# An antibody Fv against an MPN domain-containing protein

The starting design is an antibody Fv whose heavy chain (HC) and light chain (LC) both rest against the target, an MPN domain-containing protein from Paremcibacter congregatus. Every verdict on binding comes from a computed assessment of a predicted structure; nothing is measured.

Target: MMQLILSDKLMTQICHHVAADYPREACGLLIGLRDGGDEGQVTGVVPSPNMAADPHVSFEIDPALILKYHKQLRDKDDIILGHYHSHPEGLARPSDRDRQQNYDPAMVWVIVQVSKGHIGGVKAFLAPETQADFDVVPIVLF

Starting design: VH: EVQLQQSGAELVKPGASVKLSCTASGFTFTNHYMHWVKQRPEQGLEWIGRINAHNGYTRYDPKFQGKATITADTSSNSAYLQVSSLTSEDTAVYYCARNKLGPQYLDYWGQGTSVTVSS VL: DIQMTQTTSSLSASLGDRVTISCRASQDISIYLNWYQQKPDGTVKLLIYYVEIPKSGVPSRFSGSGSGTDYSLTISNLEQEDVATYFCQQAFGTVWTFGGGTKLEIK

Computed backbone of the complex, before any changes:
């Protein structure tokens, strides 16, 4: 069972971005390390513009940003560990679309509930390798 | 040095099963998916599926569901492909390839194993 | 399934030429487009990942480009060792798929 290690500074960066983008979905990349499948450690947060056609109800991380970070991480131990996005007036859990399109269990999902510009909750998930639901991943702050 | 060493060529009868092996060296096996890819004579590459070497979970192209079974053994750093109920359509070269958890590409491939199904 | 189409199944070119191999996806696949080289002896190697990033050790004459549904691999200054079949592959969907391949020959 995996846990996600995240500093208070990086959590604050995510939450600040989410609150600033409300009522649009905010999104971005999580850079970090994956240790044997039991632990993820976030080492960087990369905010993205939301490229979705309707950013109030969906998100799309800028493909140019994704490519930029794959180039920067070439030959390094850090990887794109996962991503974050917000649910304005929604729950901090994966949507039905997320469940149908997700296929990479190495990807960590951080979902931030935001209501009326205020952070409601932050939860992390590991994408399932089957059609089962996402696994909740504990966030450990330090 | 990263290496994927595949088992030798197979000559098998219709209706039988075959189990191919792919032994990894030079990297941490449990940090990778292992994939299998089929190539029939004079044809393109077909993705069969993958296994997560850490937890053993598999995913298949639906057309190989029930035909192919992918397994892994962490004690021997090996992935396996079993192809059942062999027919002439199963005559192919089968490749294993690795995929580090996270990135979405096959960065090293085995040499291929030729399987011939003869009547 | 996401279908990958390489309309040109074979190409003939001369040493030193610039050649371009095209690949089209049945839907937008973001950056999840890779290129592989299969030599005549069957050896398969990753050339380019995520549209344009060369794998370590790949000669600089290989480059990739494209976005959305349309992608291409360019080989500048063609060399004899470049005789191979080139496959595009998408890793966007839950099922990975390859293009049909483009066989490159030197005339």
């Amino acid at each position: 069972m995996m846990q996600l290690i995240l500093s208070d500074k990086l959590m604050t960066q995510i939450c600040h971005h989410v609150a600033a983008d409300y009522p649009r979905e905010a999104c971005g990349l999580l850079i970090g390390l994956r240790d044997g499948g039991d632990e993820g450690q976030v080492t960087g947060v990369v905010p993205s513009p939301n490229m979705a056609a309707d950013p109030h109800v969906s998100f799309e991380i800028d493909p140019a940003l994704i490519l930029k970070y794959h180039k920067q991480l070439r030959d390094k131990d850090d990887i794109i560990l996962g991503h974050y996005h917000s649910h304005p007036e929604g729950l901090a859990r994966p949507s039905d679309r997320d469940r149908q399109q997700n296929y990479d269990p190495a990807m960590v999902w951080v979902i931030v509930q935001v209501s009326k510009g205020h952070i409601g909750g932050v939860k992390a998930f590991l994408a399932p390798e089957t059609q089962a639901d996402f696994d909740v991943v504990p966030i450990v702050l330090f | 040095e990263v290496q994927l060493q595949q088992s030798g060529a197979e000559l098998v009868k219709p209706g039988a099963s075959v189990k191919l092996s792919c032994t990894a060296s030079g990297f941490t096996f449990t940090n990778h998916y292992m994939h299998w890819v089929k190539q029939r004579p004079e044809q393109g590459l077909e993705w069969i599926g993958r296994i997560n070497a850490h937890n053993g979970y598999t995913r298949y192209d639906p057309k190989f569901q029930g035909k192919a079974t992918i397994t892994a053994d962490t004690s021997s750093n090996s992935a396996y492909l079993q192809v059942s109920s062999l027919t002439s359509e199963d005559t192919a070269v089968y490749y294993c390839a690795r995929n580090k958890l996270g990135p979405q590409y096959l960065d090293y491939w085995g040499q291929g194993t030729s399987v011939t199904v003869s009547s | 399934d996401i279908q990958m189409t390489q309309t040109t199944s074979s190409l003939s070119a001369s040493l030193g030429d610039r050649v371009t191999i095209s690949c089209r996806a049945s839907q937008d696949i973001s950056i999840y487009l890779n290129w592989y080289q299969q030599k005549p002896d069957g050896t398969v190697k990753l050339l380019i990942y995520y549209v344009e990033i060369p794998k370590s050790g790949v000669p600089s004459r290989f480059s990739g480009s494209g976005s959305g549904t349309d992608y291409s691999l360019t080989i500048s200054n063609l060399e004899q060792e470049d005789v191979a079949t080139y496959f595009c592959q998408q890793a966007f969907g839950t099922v990975w798929t390859f293009g049909g391949g483009t066989k490159l020959e030197i005339k």

Numbering runs sequentially along each chain, and target residues carry no chain label.

The LC lies along a target helix. LC I31 meets I66, while LC Y50, LC E52 and LC I53 cover L67, H70 and K71. On the other side, HC Y33 and much of CDR-H2 gather around E129, and HC Q104 hydrogen-bonds to the target's D104.

## The helix and its surroundings

The first candidate swaps I to T at LC position 53, and predicted affinity decreases sharply. The isoleucine lies against L67, H70 and K71; with threonine, the model cannot place the antibody reliably. A smaller, polar side chain probably covers this greasy patch poorly. The starting design remains the running best.

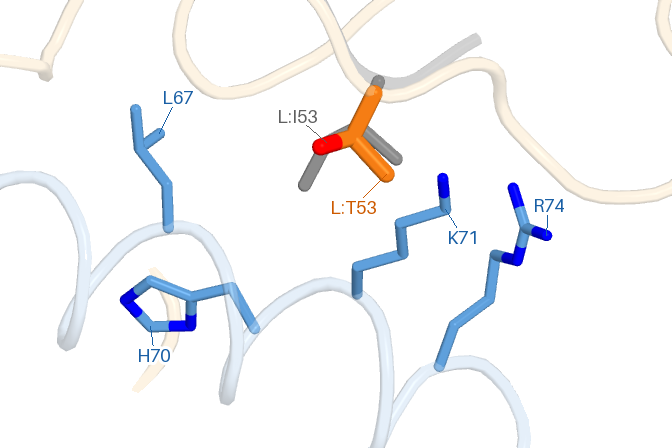
I to T at LC 53, with the old side chain gray, the new one orange, and target residues L67, H70, K71 and R74 blue. The close-ups each come from a single predicted structure, whose polar contacts are dashed; the text follows the consensus of the predictions, so the two can differ.

Swapping P to Q at HC position 103 is expected to help, and this becomes the running best. The CDR-H3 proline has no consistent partner, glutamine only grazes I79, and HC H54 loses its hydrogen bond to the G36 backbone. These contacts do not explain the gain; perhaps the loop settles more easily without proline.

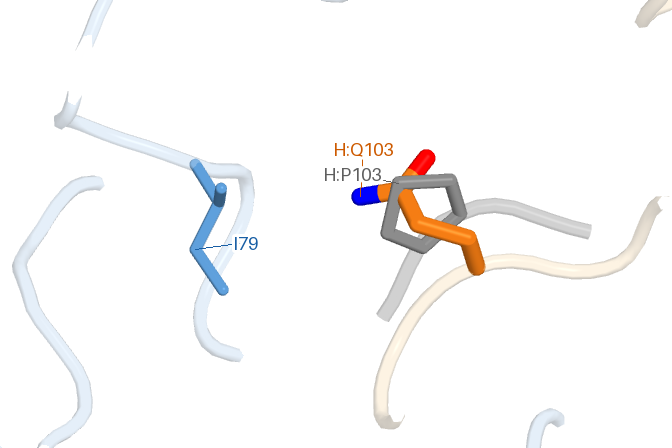
P to Q at HC 103, shown with target I79.

The next candidate makes three LC swaps: S to V at position 30, K to Y at 55 and V to P at 95. It is predicted to bind better, and all three carry forward. Valine sits against P63, which serine only brushes, a plausible hydrophobic gain. LC 55 gives up a faint contact with R74, and LC 95 has no regular partner either way. LC I53 now reaches R74, and HC H54 regains its bond to G36. No single swap can be credited.

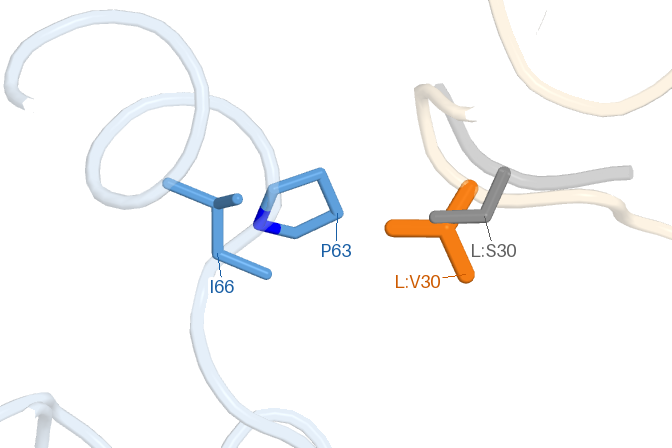
S to V at LC 30, shown with target P63 and I66.

## The loops around D104 and E129, and the helix alongside

With G to I at LC position 93 and T to S at LC 94, predicted affinity increases, giving a new running best. Both old residues merely skim N102. Now isoleucine rests on it, while serine makes a backbone-to-backbone hydrogen bond with N102 and leans on D104. HC Y33 also gains P105, and HC R50 and HC R59 bond to the backbones of E129 and Y103, respectively. Together the swaps seem to seat both chains more snugly.

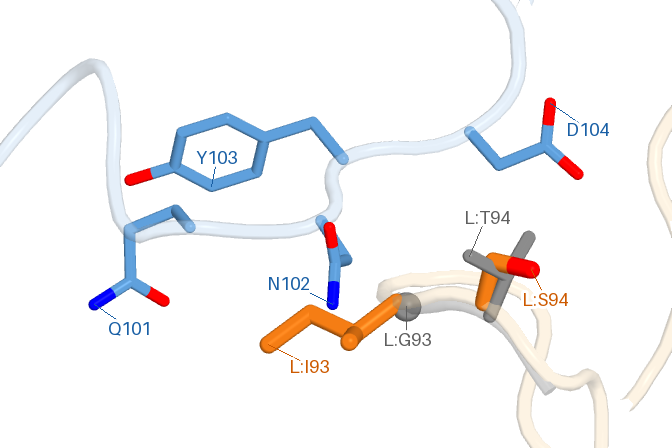
G to I at LC 93 and T to S at LC 94, shown with target Q101, N102, Y103 and D104.

Y to R at HC position 33, paired with Y to H at LC 50, has a negative predicted effect and is dropped. Arginine forms a salt bridge with E129 but gives up tyrosine's packing against P105 and E129, and HC R50 loses its backbone bond there. Histidine keeps the contact with H70. The ring at HC 33 may be worth more than an added charge, though either swap could be responsible.

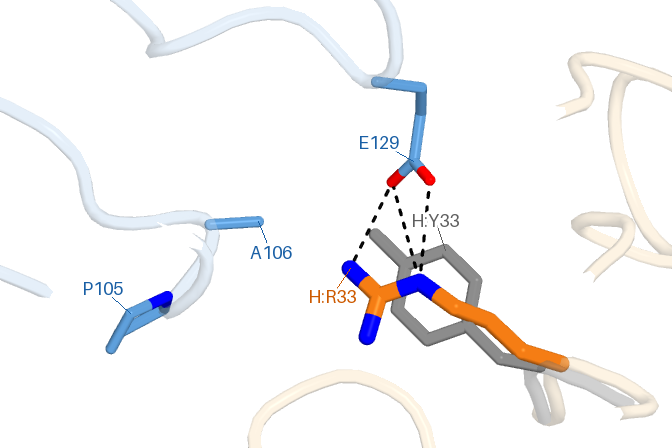
Y to R at HC 33, shown with target P105, A106 and E129.

Changing V back to S at LC position 30, with S to A at LC 94, is expected to hurt, so the running best stands. The hold on P63 loosens, and alanine loses both N102 and D104. The three HC contacts that arrived with the CDR-L3 swaps vanish too. Since alanine has the same backbone atoms, the lost bond to N102 suggests a shifted loop.

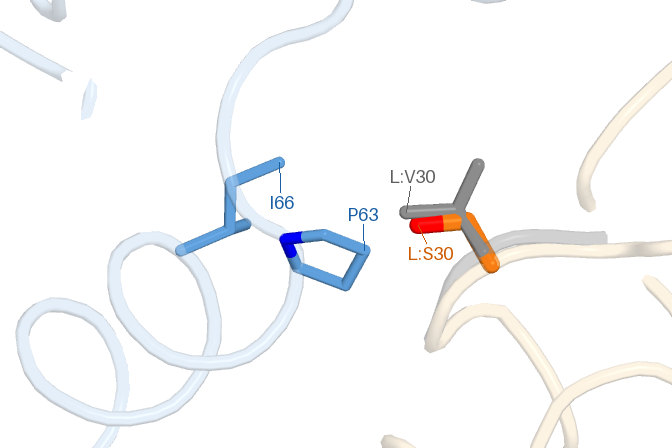
V to S at LC 30, shown with target P63 and I66.

A candidate with Y to H at HC position 57 and Y to R at LC 32 is predicted to bind far worse, and neither swap is kept. Histidine retains E129 but loses T130. At LC 32, arginine trades glancing helix contacts for a salt bridge with D104, while HC R50 loses its own bridge to that aspartate and HC Y33 leaves P105. The new arginine may simply displace an established partner.

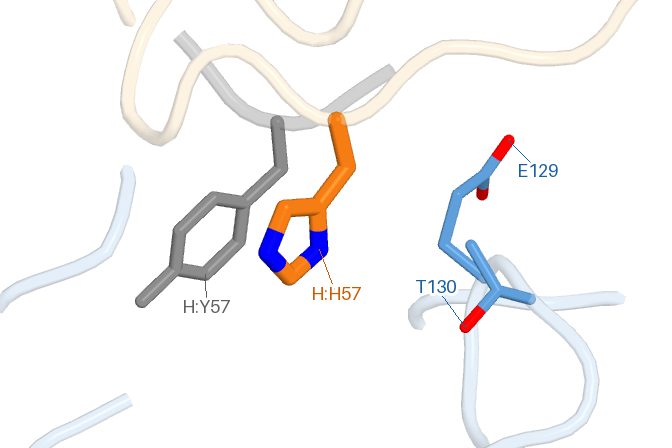
Y to H at HC 57, shown with target E129 and T130.

## The edge near R74, and CDR-H3

P to R at LC position 54 leaves predicted affinity about the same, and proline stays. Either residue only brushes R74, so this side chain appears to matter little.

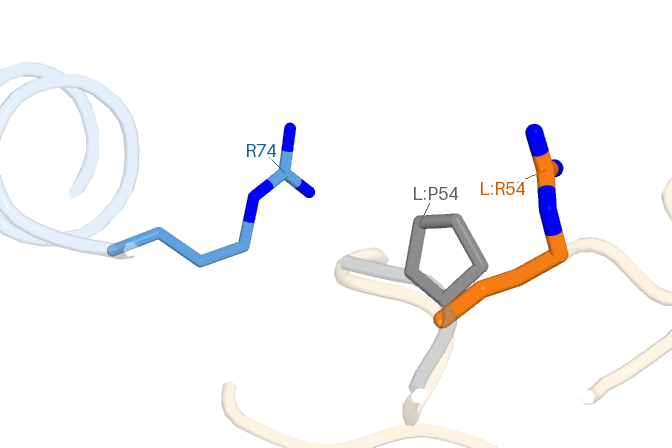
P to R at LC 54, shown with target R74.

Q to R at HC position 104, with Y to Q at LC framework position 49, makes the antibody more likely to bind, by the model. Both join the running best. Arginine keeps glutamine's bond to the D104 backbone and its contact with P105, while LC 49 withdraws from a slight touch on R74. Elsewhere LC Y32 gains I66, LC I93 gains Y103, and LC I31 loses P63. A positive charge may suit this acidic neighbourhood, but the new arginine shows no salt bridge, and the swaps are not tested separately.

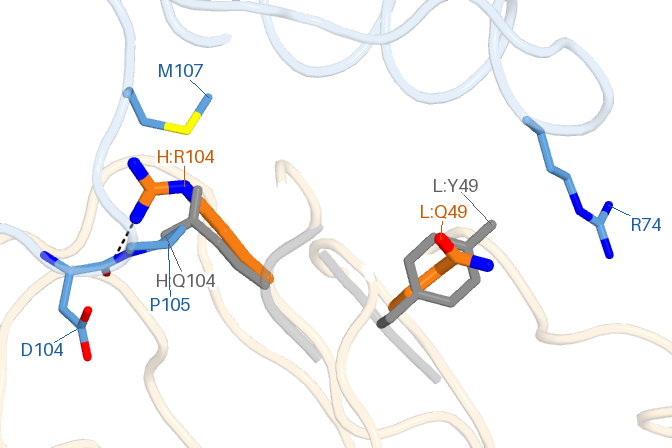
Q to R at HC 104 and Y to Q at LC 49, shown with target R74, D104, P105 and M107.

## Hydrophobic contacts on the helix and loops

For Y to S at HC position 33 with I to F at LC 31, the predicted effect is strongly negative, and the pair is discarded. Phenylalanine spreads beyond I66 onto P63, L67 and H70, but serine loses P105 and E129. HC R59 and HC R104 also lose their bonds to the target backbone. Either the wider helix contact cannot repay the missing tyrosine, or the bulky ring itself disturbs the fit.

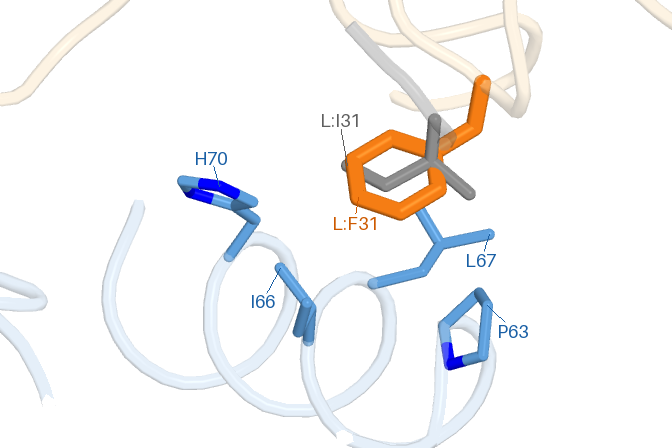
I to F at LC 31, shown with target P63, I66, L67 and H70.

Another candidate combines L to S at HC position 101, Y to S at LC 50 and I to S at LC 93. Predicted affinity decreases steeply, leaving the running best unchanged. HC 101 makes only marginal contact before and after. LC 50, however, loses its firm seat on H70, and LC 93 lets go of N102 and Y103. Serine is probably too small to cover these surfaces.

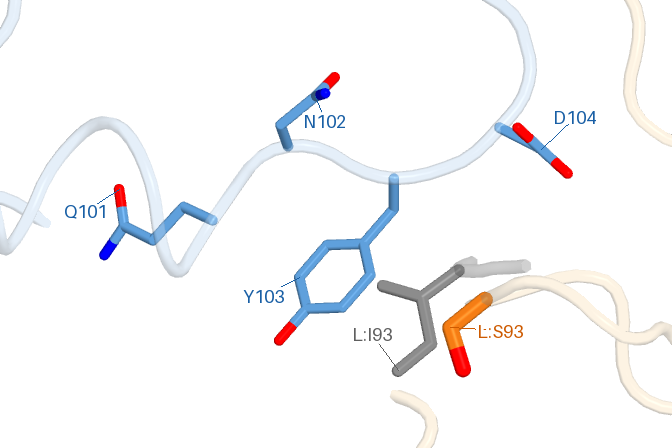
I to S at LC 93, shown with target Q101, N102, Y103 and D104.

I to L at LC position 31, alone, is expected to hurt badly and is not kept. The contact moves from I66 to P63, and the loss comes even though LC D28 no longer sits near the like-charged E60. The two side chains are isomers, so shape is the likely issue: isoleucine's branch near the backbone may fit I66 better.

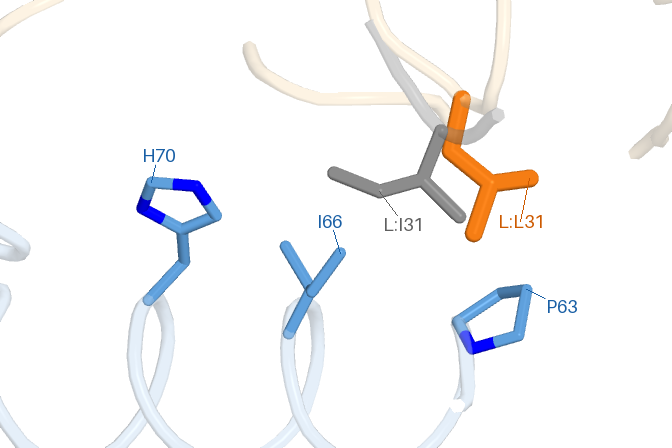
I to L at LC 31, shown with target P63, I66 and H70.

With only I to S at LC position 93, the antibody is predicted to bind worse, so isoleucine stays. Its close contact with N102 and Y103 gives way to light touches along that loop, and LC Y32 slips off I66. The loss is smaller than with three serines, suggesting that HC L101, LC Y50 or both also contribute.

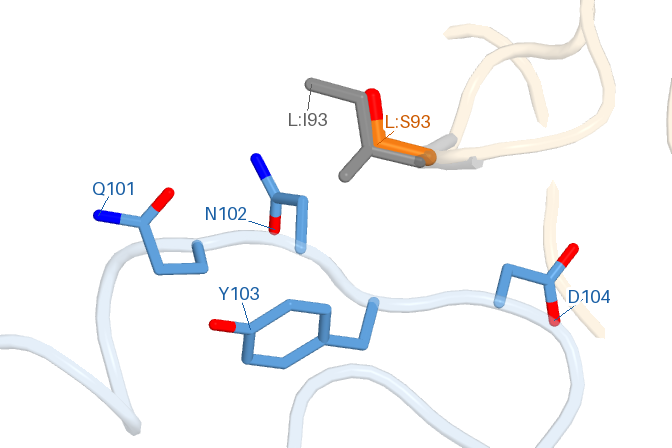
I to S at LC 93, drawn with target Q101 through D104.

Combining I to L at LC position 31, I to Y at LC 53 and F to Y at LC 92 makes binding far less likely, by the model, and none is kept. The original residues touch I66, the helix from L67 to R74, and Y103, respectively. The new complex is too uncertain to read contacts from. Leucine at LC 31 is already costly alone, so the tyrosines cannot be judged individually.

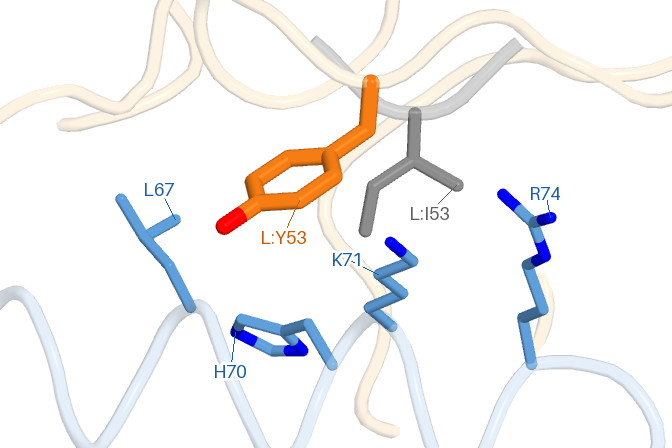
I to Y at LC 53, shown with target L67, H70, K71 and R74.

## The whole interface

The overall best design carries HC Q103 and HC R104, with LC V30, LC Q49, LC Y55, LC I93, LC S94 and LC P95. It is predicted to bind far better than the start, with a confidently modelled interface.

Final design: VH: EVQLQQSGAELVKPGASVKLSCTASGFTFTNHYMHWVKQRPEQGLEWIGRINAHNGYTRYDPKFQGKATITADTSSNSAYLQVSSLTSEDTAVYYCARNKLGQRYLDYWGQGTSVTVSS VL: DIQMTQTTSSLSASLGDRVTISCRASQDIVIYLNWYQQKPDGTVKLLIQYVEIPYSGVPSRFSGSGSGTDYSLTISNLEQEDVATYFCQQAFISPWTFGGGTKLEIK

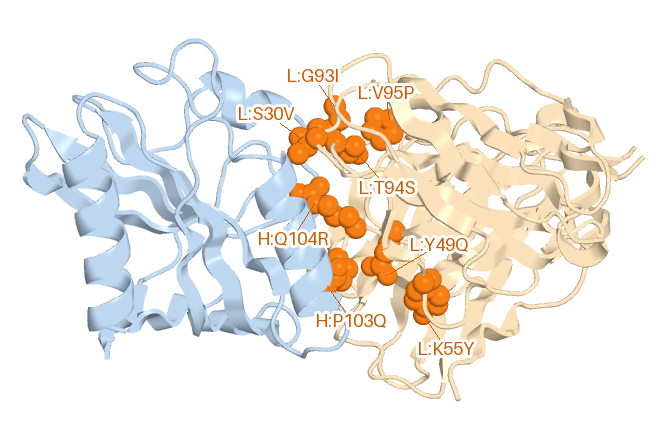
The final complex, with the target pale blue, the antibody pale orange, and side chains that differ from the start as orange spheres.

Along the target helix, the predictions favor hydrophobic side chains of the right shape, most clearly isoleucine at LC 31 and LC 53. Valine at LC 30 and tyrosine at LC 50 have support only from combined swaps.

At the loop from N102 to P105, they favor a substantial hydrophobic residue at LC 93, with serine at LC 94 pairing backbones with the target. Around E129, they lean toward keeping the tyrosines at HC 33 and HC 57, with HC R50 supplying the charge for both D104 and E129. In CDR-H3, glutamine is preferred to proline at HC 103.

They argue against shrinking the packing residues to small polar ones, treating leucine as interchangeable with isoleucine, or giving up a tyrosine to add a salt bridge to an acid that already has a partner.